# Editing a minibinder against a HicB-like antitoxin

The target was a HicB-like antitoxin domain-containing protein from Lentilactobacillus.

Target sequence: MKSDIVIYPVVLVEDGSHYFVEAPDFPNGFTQGDNMIDAIKMAMDLIGNLLQDKTNYPKPSEIGTISLKANEQVVYVSVDLTEFRMQHPEVTKIAVEIPAYLDQLAREHELNLSQVTTSVLKTKFGC

Starting binder: QELSPEERASFRAFLEEGSPEFRRRYRAALRELAESGPADPRAEIAEFFKEIREEFLEKRRENLQ

Predicted complex (target, then binder):
């Protein structure tokens, strides 16, 4: 199984009773946590949710290009998207045309076409 | 609204579980942030989590009765 790991900077801002998180490489990259550790966990989850259905990812900003206010900190977070997608599967329905005799063979052998299709795609792309 | 330590830990566990329903709502909220470009995205996210927390506490109270 091939790991697809991404790393992005996030800005943390203490805001009274919690931490606000901004991921500058994402226009909708906002979340929050109850404390710094929780905020980092929420940042990892944020990035996973934003990229779960993507095949192309934004280029991570360099920390030196991120303007910080006095009450802001920046940290890098790492997300293993292969693991994220496995833990939070998103499915879609598709319609395909196959030769009729293959459809009949699949039915006679009680073959799960969804599982077969998924397995072939995982093999083709190294997932 | 202040949570007891038990409520806070329980809500944290709920968020970490990341149920399919929660993930769908979270992604929808994130999509709306991108589309609307609000002046105060911090407030928008805080409101989203406040709503999620209120719903969680209501369900928890029902389960404890």
């Amino acid at each position: 199984m091939k790991s697809d790991i991404v790393i992005y900077p996030v800005v943390l801002v203490e805001d009274g009773s919690h931490y606000f998180v901004e991921a500058p490489d994402f226009p909708n990259g906002f979340t929050q946590g109850d404390n710094m550790i929780d905020a980092i966990k929420m940042a990892m989850d944020l990035i996973g949710n934003l990229l779960q259905d993507k095949t192309n990812y934004p280029k991570p900003s360099e920390i030196g290009t991120i303007s910080l206010k006095a009450n802001e900190q920046v940290v890098y977070v790492s997300v293993d998207l292969t693991e994220f997608r496995m833990q939070h599967p998103e499915v879609t329905k598709i319609a395909v045309e196959i030769p009729a005799y293959l459809d009949q063979l699949a039915r006679e052998h009680e073959l799960n076409l969804s599982q077969v299709t998924t397995s072939v795609l995982k093999t083709k792309f190294g997932c | 609204q202040e949570l007891s330590p038990e409520e806070r830990a329980s809500f944290r566990a709920f968020l970490e579980e990341g149920s399919p329903e929660f993930r769908r709502r979270y992604r929808a909220a994130l999509r709306e942030l991108a589309e609307s470009g609000p002046a105060d995205p911090r407030a928008e996210i805080a409101e989203f989590f406040k709503e999620i927390r209120e719903e969680f506490l209501e369900k928890r109270r029902e389960n404890l009765q």

Nothing was tested at the bench, so all structures and changes in binding are computed predictions.

## Binder helices 2 and 3

The first mutant carried Phe49→Leu in helix 3, and the modelled interface deteriorated relative to the starting design, the initial template. The ring had rested against target Gln32 and Met42, whereas leucine reached only Gln32. The binder shifted and lost hydrogen bonds to target Thr31 and Asn28, suggesting that the larger side chain helped seat it.

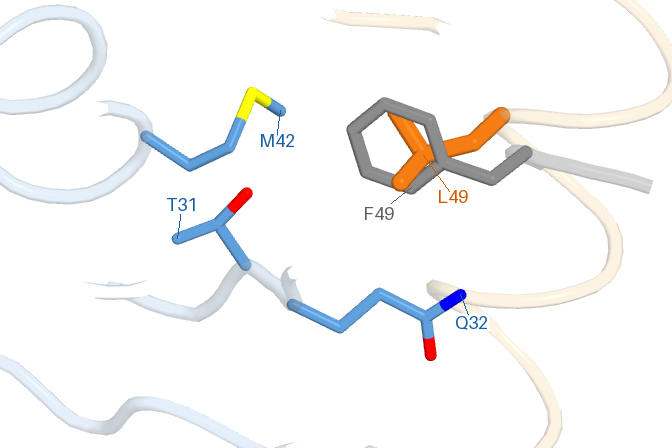
Phe49→Leu beside target Thr31, Gln32 and Met42, with the old side chain gray, the new one orange and target residues blue. Here and below, any dashes link polar atoms that lie close in one sampled model; the text goes by what most predictions agree on, which may be fewer bonds.

Combining Tyr26→Met, Leu33→Arg and Phe49→His was predicted to diminish binding greatly, and the binder could not be placed reliably. In the template, Tyr26 hydrogen-bonded to target Thr31, Leu33 lay against target Phe30, and Phe49 covered target Gln32 and Met42. Losing a hydroxyl and making hydrophobic contacts polar could each have contributed.

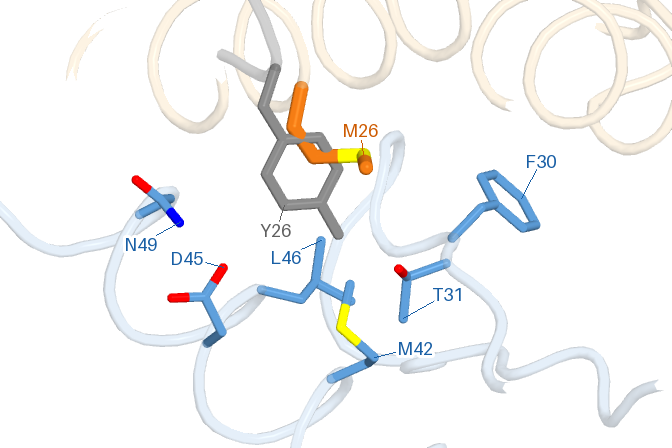
Tyr26→Met, laid onto the template's pose, near target Phe30, Thr31 and Met42.

With Ala34→Ser in helix 2, the modelled interface deteriorated. Both side chains touched target Asn28, so the contacts did not explain the difference.

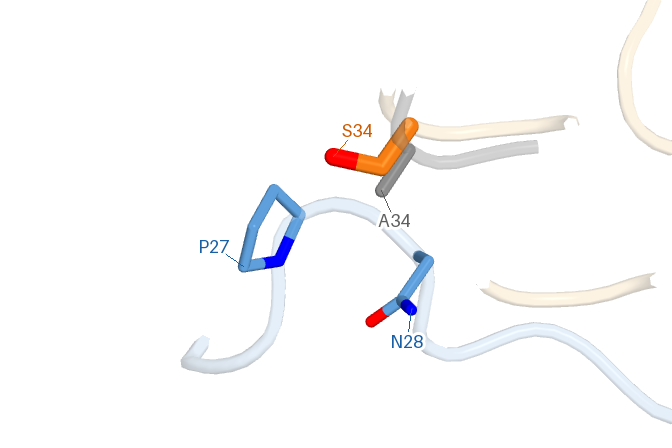
Ala34→Ser beside target Pro27 and Asn28.

Arg23→Ser, Leu30→Lys and Phe49→Met together were predicted to diminish binding, leaving the docking uncertain. Arg23 had hydrogen-bonded to target His88, which serine was probably too short to reach. Lysine put a charge where Leu30 had met target Leu46 and Leu50, and methionine removed the ring beside target Met42. The effects could not be separated.

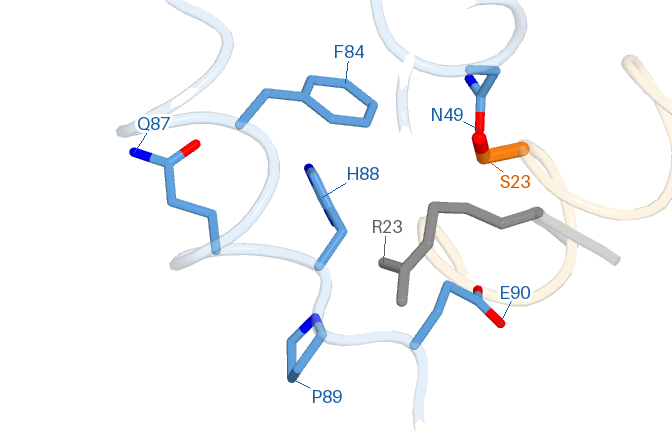
Arg23→Ser, laid onto the template's pose, near target Phe84, His88 and Glu90.

## Binder helix 1 and the flanking contacts

The next mutant paired Glu16→Leu in helix 1 with Ala46→Lys in helix 3, and the modelled interface improved. Position 16 traded a salt bridge with target Lys41 for packing against target Met42 and Asp45. Ala46 had only grazed target Gln32, while lysine formed a salt bridge with target Asp15. Either the hydrophobic cover or the new charge pair may have outweighed the loss of Tyr26's hydrogen bond to target Thr31. This mutant became the template.

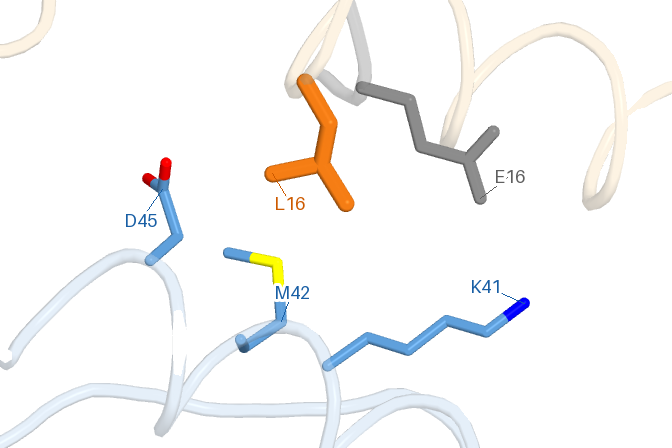
Glu16→Leu beside target Lys41, Met42 and Asp45.

When Arg8→Lys, Arg23→Ala and Lys46→Glu were introduced, the modelled interface deteriorated. Lys8 sat closer to target Asp34 than arginine had, but Ala23 gave up a salt bridge with target Asp45 and contact with target His88. Glu46 hydrogen-bonded to target Gln32 in place of the bridge to Asp15. Removing positive charges from this acidic surface was a plausible cost.

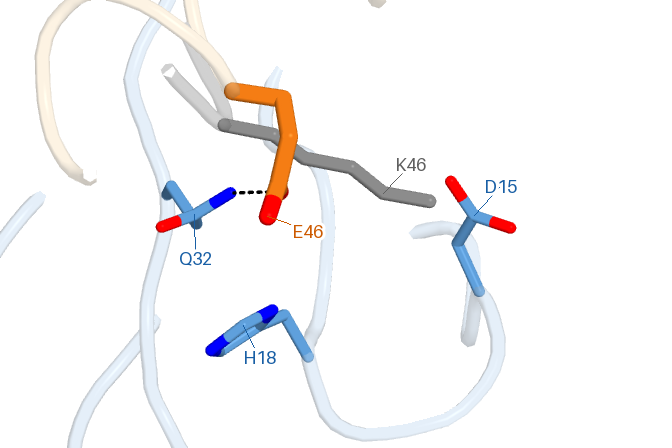
Lys46→Glu beside target Asp15, His18 and Gln32.

Arg12→Glu with Leu16→Thr, both in helix 1, was predicted to diminish binding sharply. Arg12 had paired with target Asp38 while lying near the like-charged target Lys41; glutamate reversed this, pairing with Lys41 but facing Asp38. Threonine lost leucine's packing against target Met42 and Asp45. The new salt bridge apparently could not compensate.

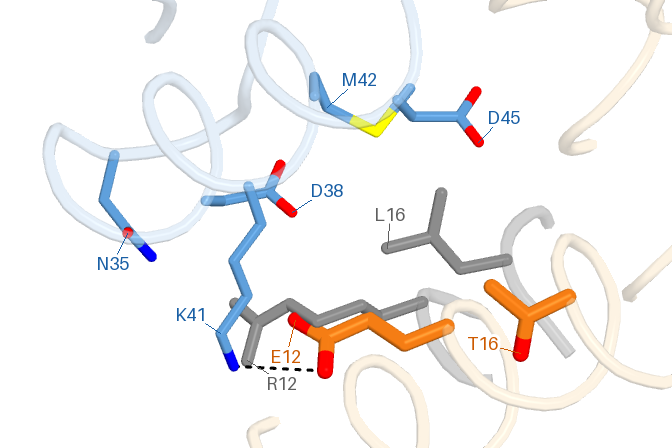
Arg12→Glu and Leu16→Thr near target Asp38, Lys41, Met42 and Asp45.

Under Arg31→Glu in helix 2 and Ile45→Ser in helix 3, the modelled interface deteriorated badly and no dependable binding mode emerged. Arg31 had only brushed target Asn49, whereas Ile45 had nestled among target Phe20, Phe30, Thr31 and Gln32. Serine would leave that aromatic patch poorly covered, although the charge reversal may also have mattered.

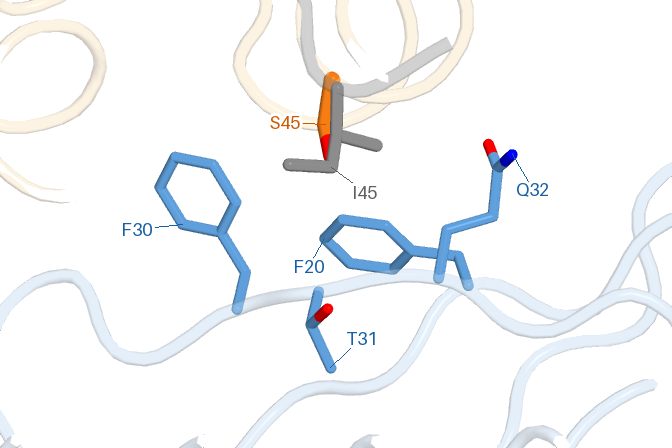
Ile45→Ser, laid onto the template's pose, among target Phe20, Phe30, Thr31 and Gln32.

Arg12→Pro alone was predicted to diminish binding. Proline touched target Asp34, Asp38 and Met42, but could not keep the salt bridge with Asp38. It may also have strained helix 1.

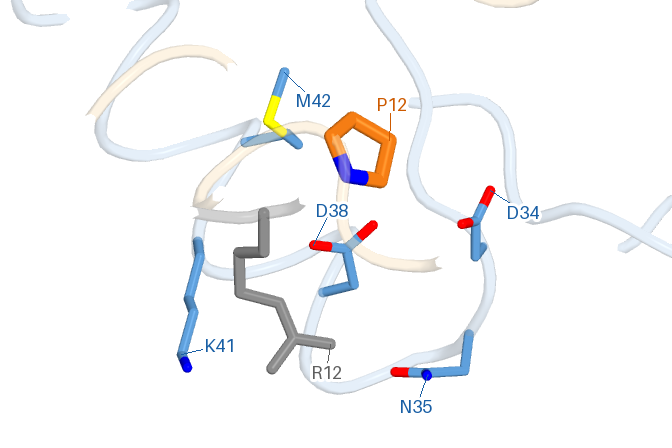
Arg12→Pro beside target Asp34, Asp38 and Met42.

With Arg12→Asp, the modelled interface deteriorated. The attraction to target Asp38 became a like-charge encounter, despite a new bridge from binder Arg53 to target Asp34. Every replacement tried at position 12 had lost the Asp38 pairing, which suggested that it was worth the proximity to target Lys41.

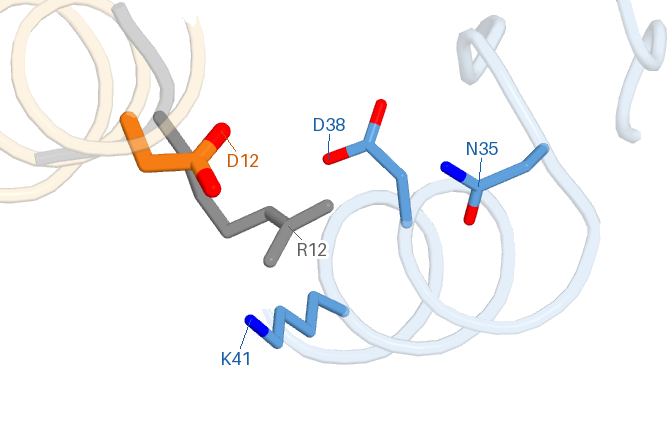
Arg12→Asp beside target Asn35, Asp38 and Lys41.

## Around target Phe20, Phe30 and Met42

Ala34→Gln plus Phe49→Val was predicted to diminish binding severely, with no trustworthy placement of the binder. Ala34 had sat against target Asn28, hydrogen-bonding through the backbone, and glutamine may have crowded it. Valine probably fell short of target Met42, as leucine had.

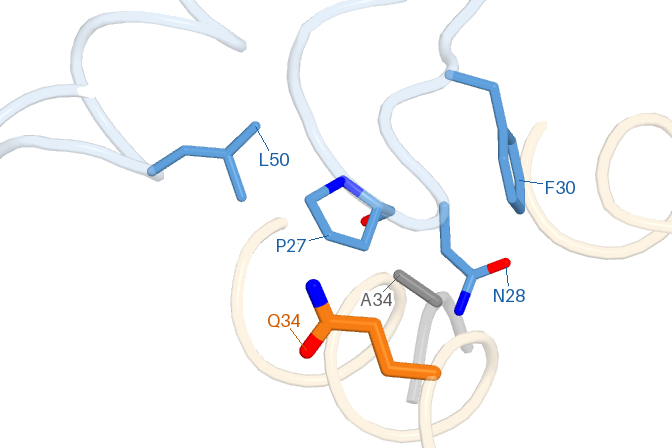
Ala34→Gln, laid onto the template's pose, near target Pro27, Asn28, Phe30 and Leu50.

The modelled interface of the mutant bearing Phe11→His and Arg42→Phe deteriorated greatly, and its geometry was unresolved. Phe11 in helix 1 had no lasting target contact, so any effect there may have been on the binder's fold. Arg42 in helix 3 had leaned on target Phe20, where a rigid ring might fit less well than a flexible, charged chain.

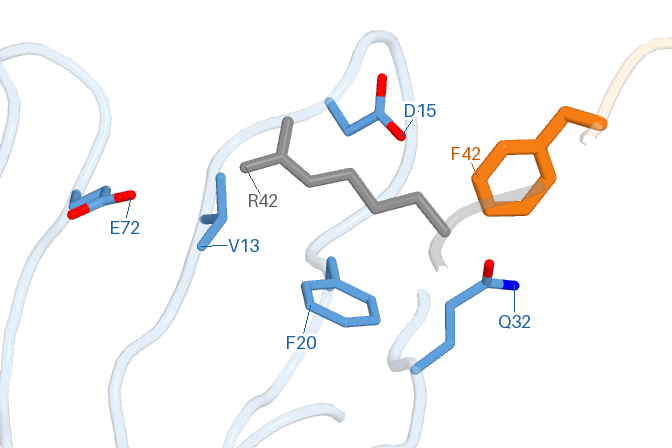
Arg42→Phe, laid onto the template's pose, near target Val13, Asp15 and Phe20.

Leu33→Glu, Pro38→Ala and Lys46→Pro brought a large predicted drop in binding and no credible docking. Leu33 and the loop residue Pro38 had both touched target Phe30, and Lys46 had paired with target Asp15. A carboxylate beside the ring, a looser loop and a proline inside helix 3 were all possible causes.

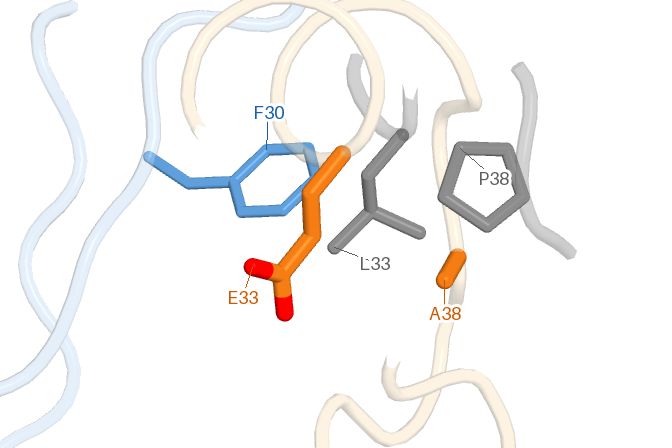
Pro38→Ala and Leu33→Glu, laid onto the template's pose, beside target Phe30.

After the single edit Leu16→Lys, the modelled interface deteriorated sharply and the binder's position became uncertain. Leucine had covered target Met42 and Asp45. Although lysine might have paired with Asp45, it also brought positive charge toward target Lys41. Together with the glutamate and threonine versions, this pointed to a preference for a sizeable nonpolar side chain.

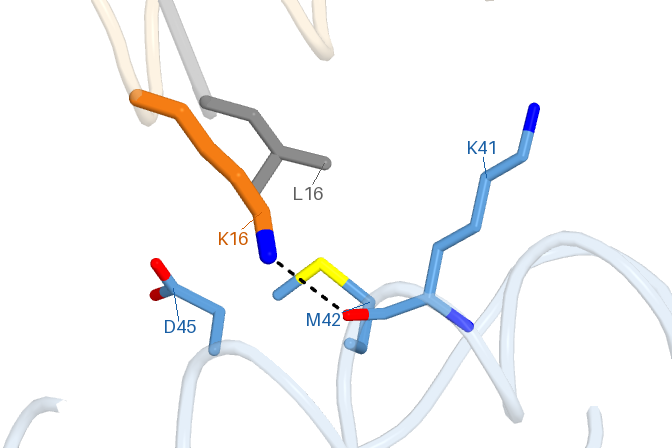
Leu16→Lys beside target Lys41, Met42 and Asp45.

Ile45→Tyr was predicted to diminish binding greatly, yielding no reliable arrangement. Isoleucine had fitted against target Phe20, Phe30, Thr31 and Gln32, where tyrosine was probably too bulky. Since the serine-containing mutant had also fared poorly, the site seemed to select for size as well as hydrophobicity.

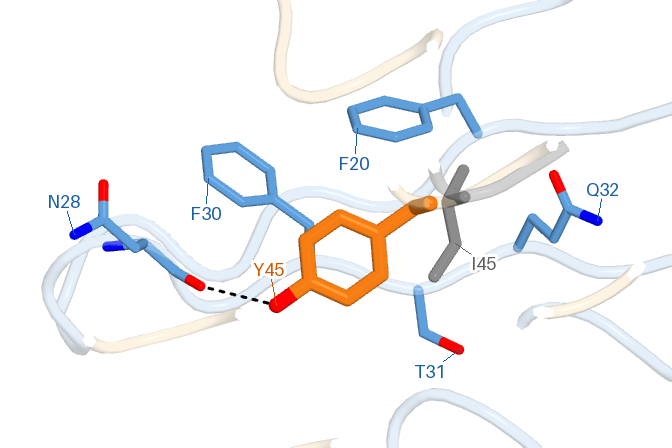
Ile45→Tyr among target Phe20, Phe30, Thr31 and Gln32.

With Arg42→Phe and Arg53→Thr in helix 3, the modelled interface deteriorated steeply, and the binder found no convincing seat. Arg42 had contacted target Phe20, while Arg53 only skimmed target His18 and Gln32. Phe42 was now common to two poor mutants, which cast suspicion on it without isolating it.

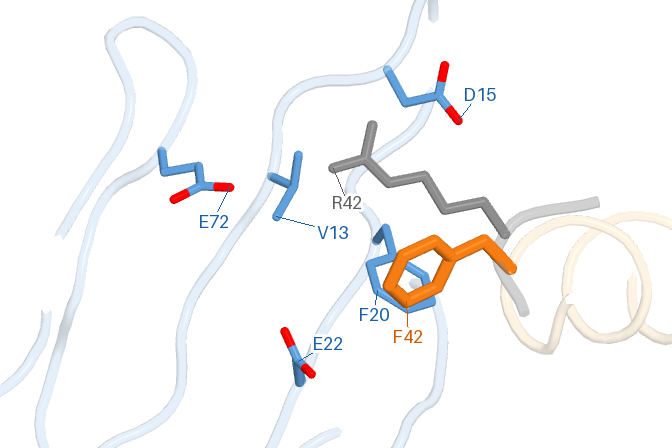
Arg42→Phe, laid onto the template's pose, near target Asp15, Phe20 and Glu22.

## Near target Asp34 and Asp53

Arg8→Lys, now on its own, was predicted to boost binding. Both side chains made only glancing contact with target Asp34, leaving the gain unexplained. The result suggested that Arg23→Ala, Lys46→Glu or both had been the liability in the earlier combination. Lys8 was carried into the template.

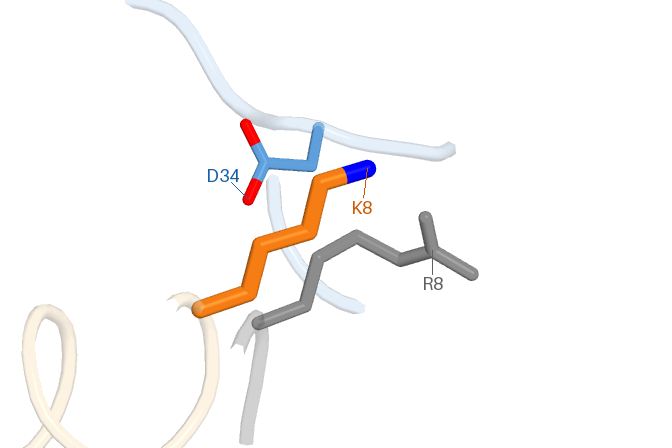
Arg8→Lys beside target Asp34.

Leu30→Val, Arg31→Lys and Leu33→Val were made together in helix 2, and the modelled interface improved. Like leucine, Val30 stayed at the fringe of target Phe30, Leu46 and Asn49. Val33 just reached target Asn28, where Leu33 had no persistent contact in this template. Lys31 kept arginine's hydrogen bond to the target Asn49 backbone and its bridge to target Asp53, adding contact with target Leu50 and a bridge to target Glu90. Those additions offered a likely explanation, though no edit was isolated. All three were retained.

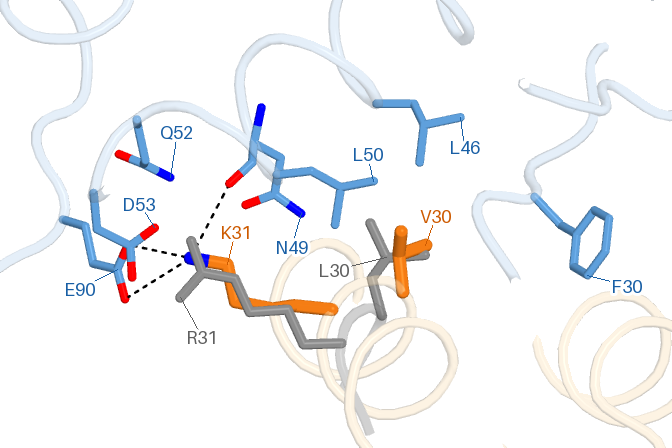
Arg31→Lys and Leu30→Val near target Leu46, Asn49, Leu50, Asp53 and Glu90.

## The interface as a whole

That mutant was the best overall, combining Arg8→Lys, Glu16→Leu, Leu30→Val, Arg31→Lys, Leu33→Val and Ala46→Lys. Its interface was modelled with confidence, and its predicted binding was far better than that of the starting design.

Final binder: QELSPEEKASFRAFLLEGSPEFRRRYRAAVKEVAESGPADPRAEIKEFFKEIREEFLEKRRENLQ

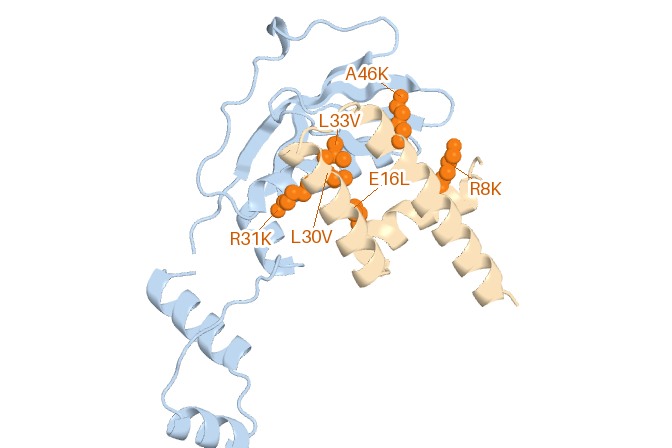
The final complex, with the target pale blue, the binder pale orange and side chains that differ from the start as orange spheres.

The predictions favored a closely fitted hydrophobic center: a medium, branched Ile45 against target Phe20 and Phe30, an aromatic Phe49 against target Gln32 and Met42, and a nonpolar Leu16 over Met42. Binder Tyr26 also touched Met42 and hydrogen-bonded to target Thr31, while alanine was preferred to serine at binder position 34.

Around that center, they favored positive side chains facing the target's acids. Binder Arg12 paired with Asp38, Arg27 with Asp45, Lys31 with Asp53 and Glu90, Arg42 with Glu22, Lys46 with Asp15, and Arg53 with Asp34. Binder Arg23 hydrogen-bonded to target His88, and lysine was preferred to arginine at position 8. Of these positions, only 8 and 12 were edited alone.

Single edits in the models argued against aspartate or proline at binder position 12, lysine at 16, tyrosine at 45 and leucine at 49. Combined edits gave less certain warnings against serine at 45, phenylalanine at 42, and acidic residues at 31 or 46.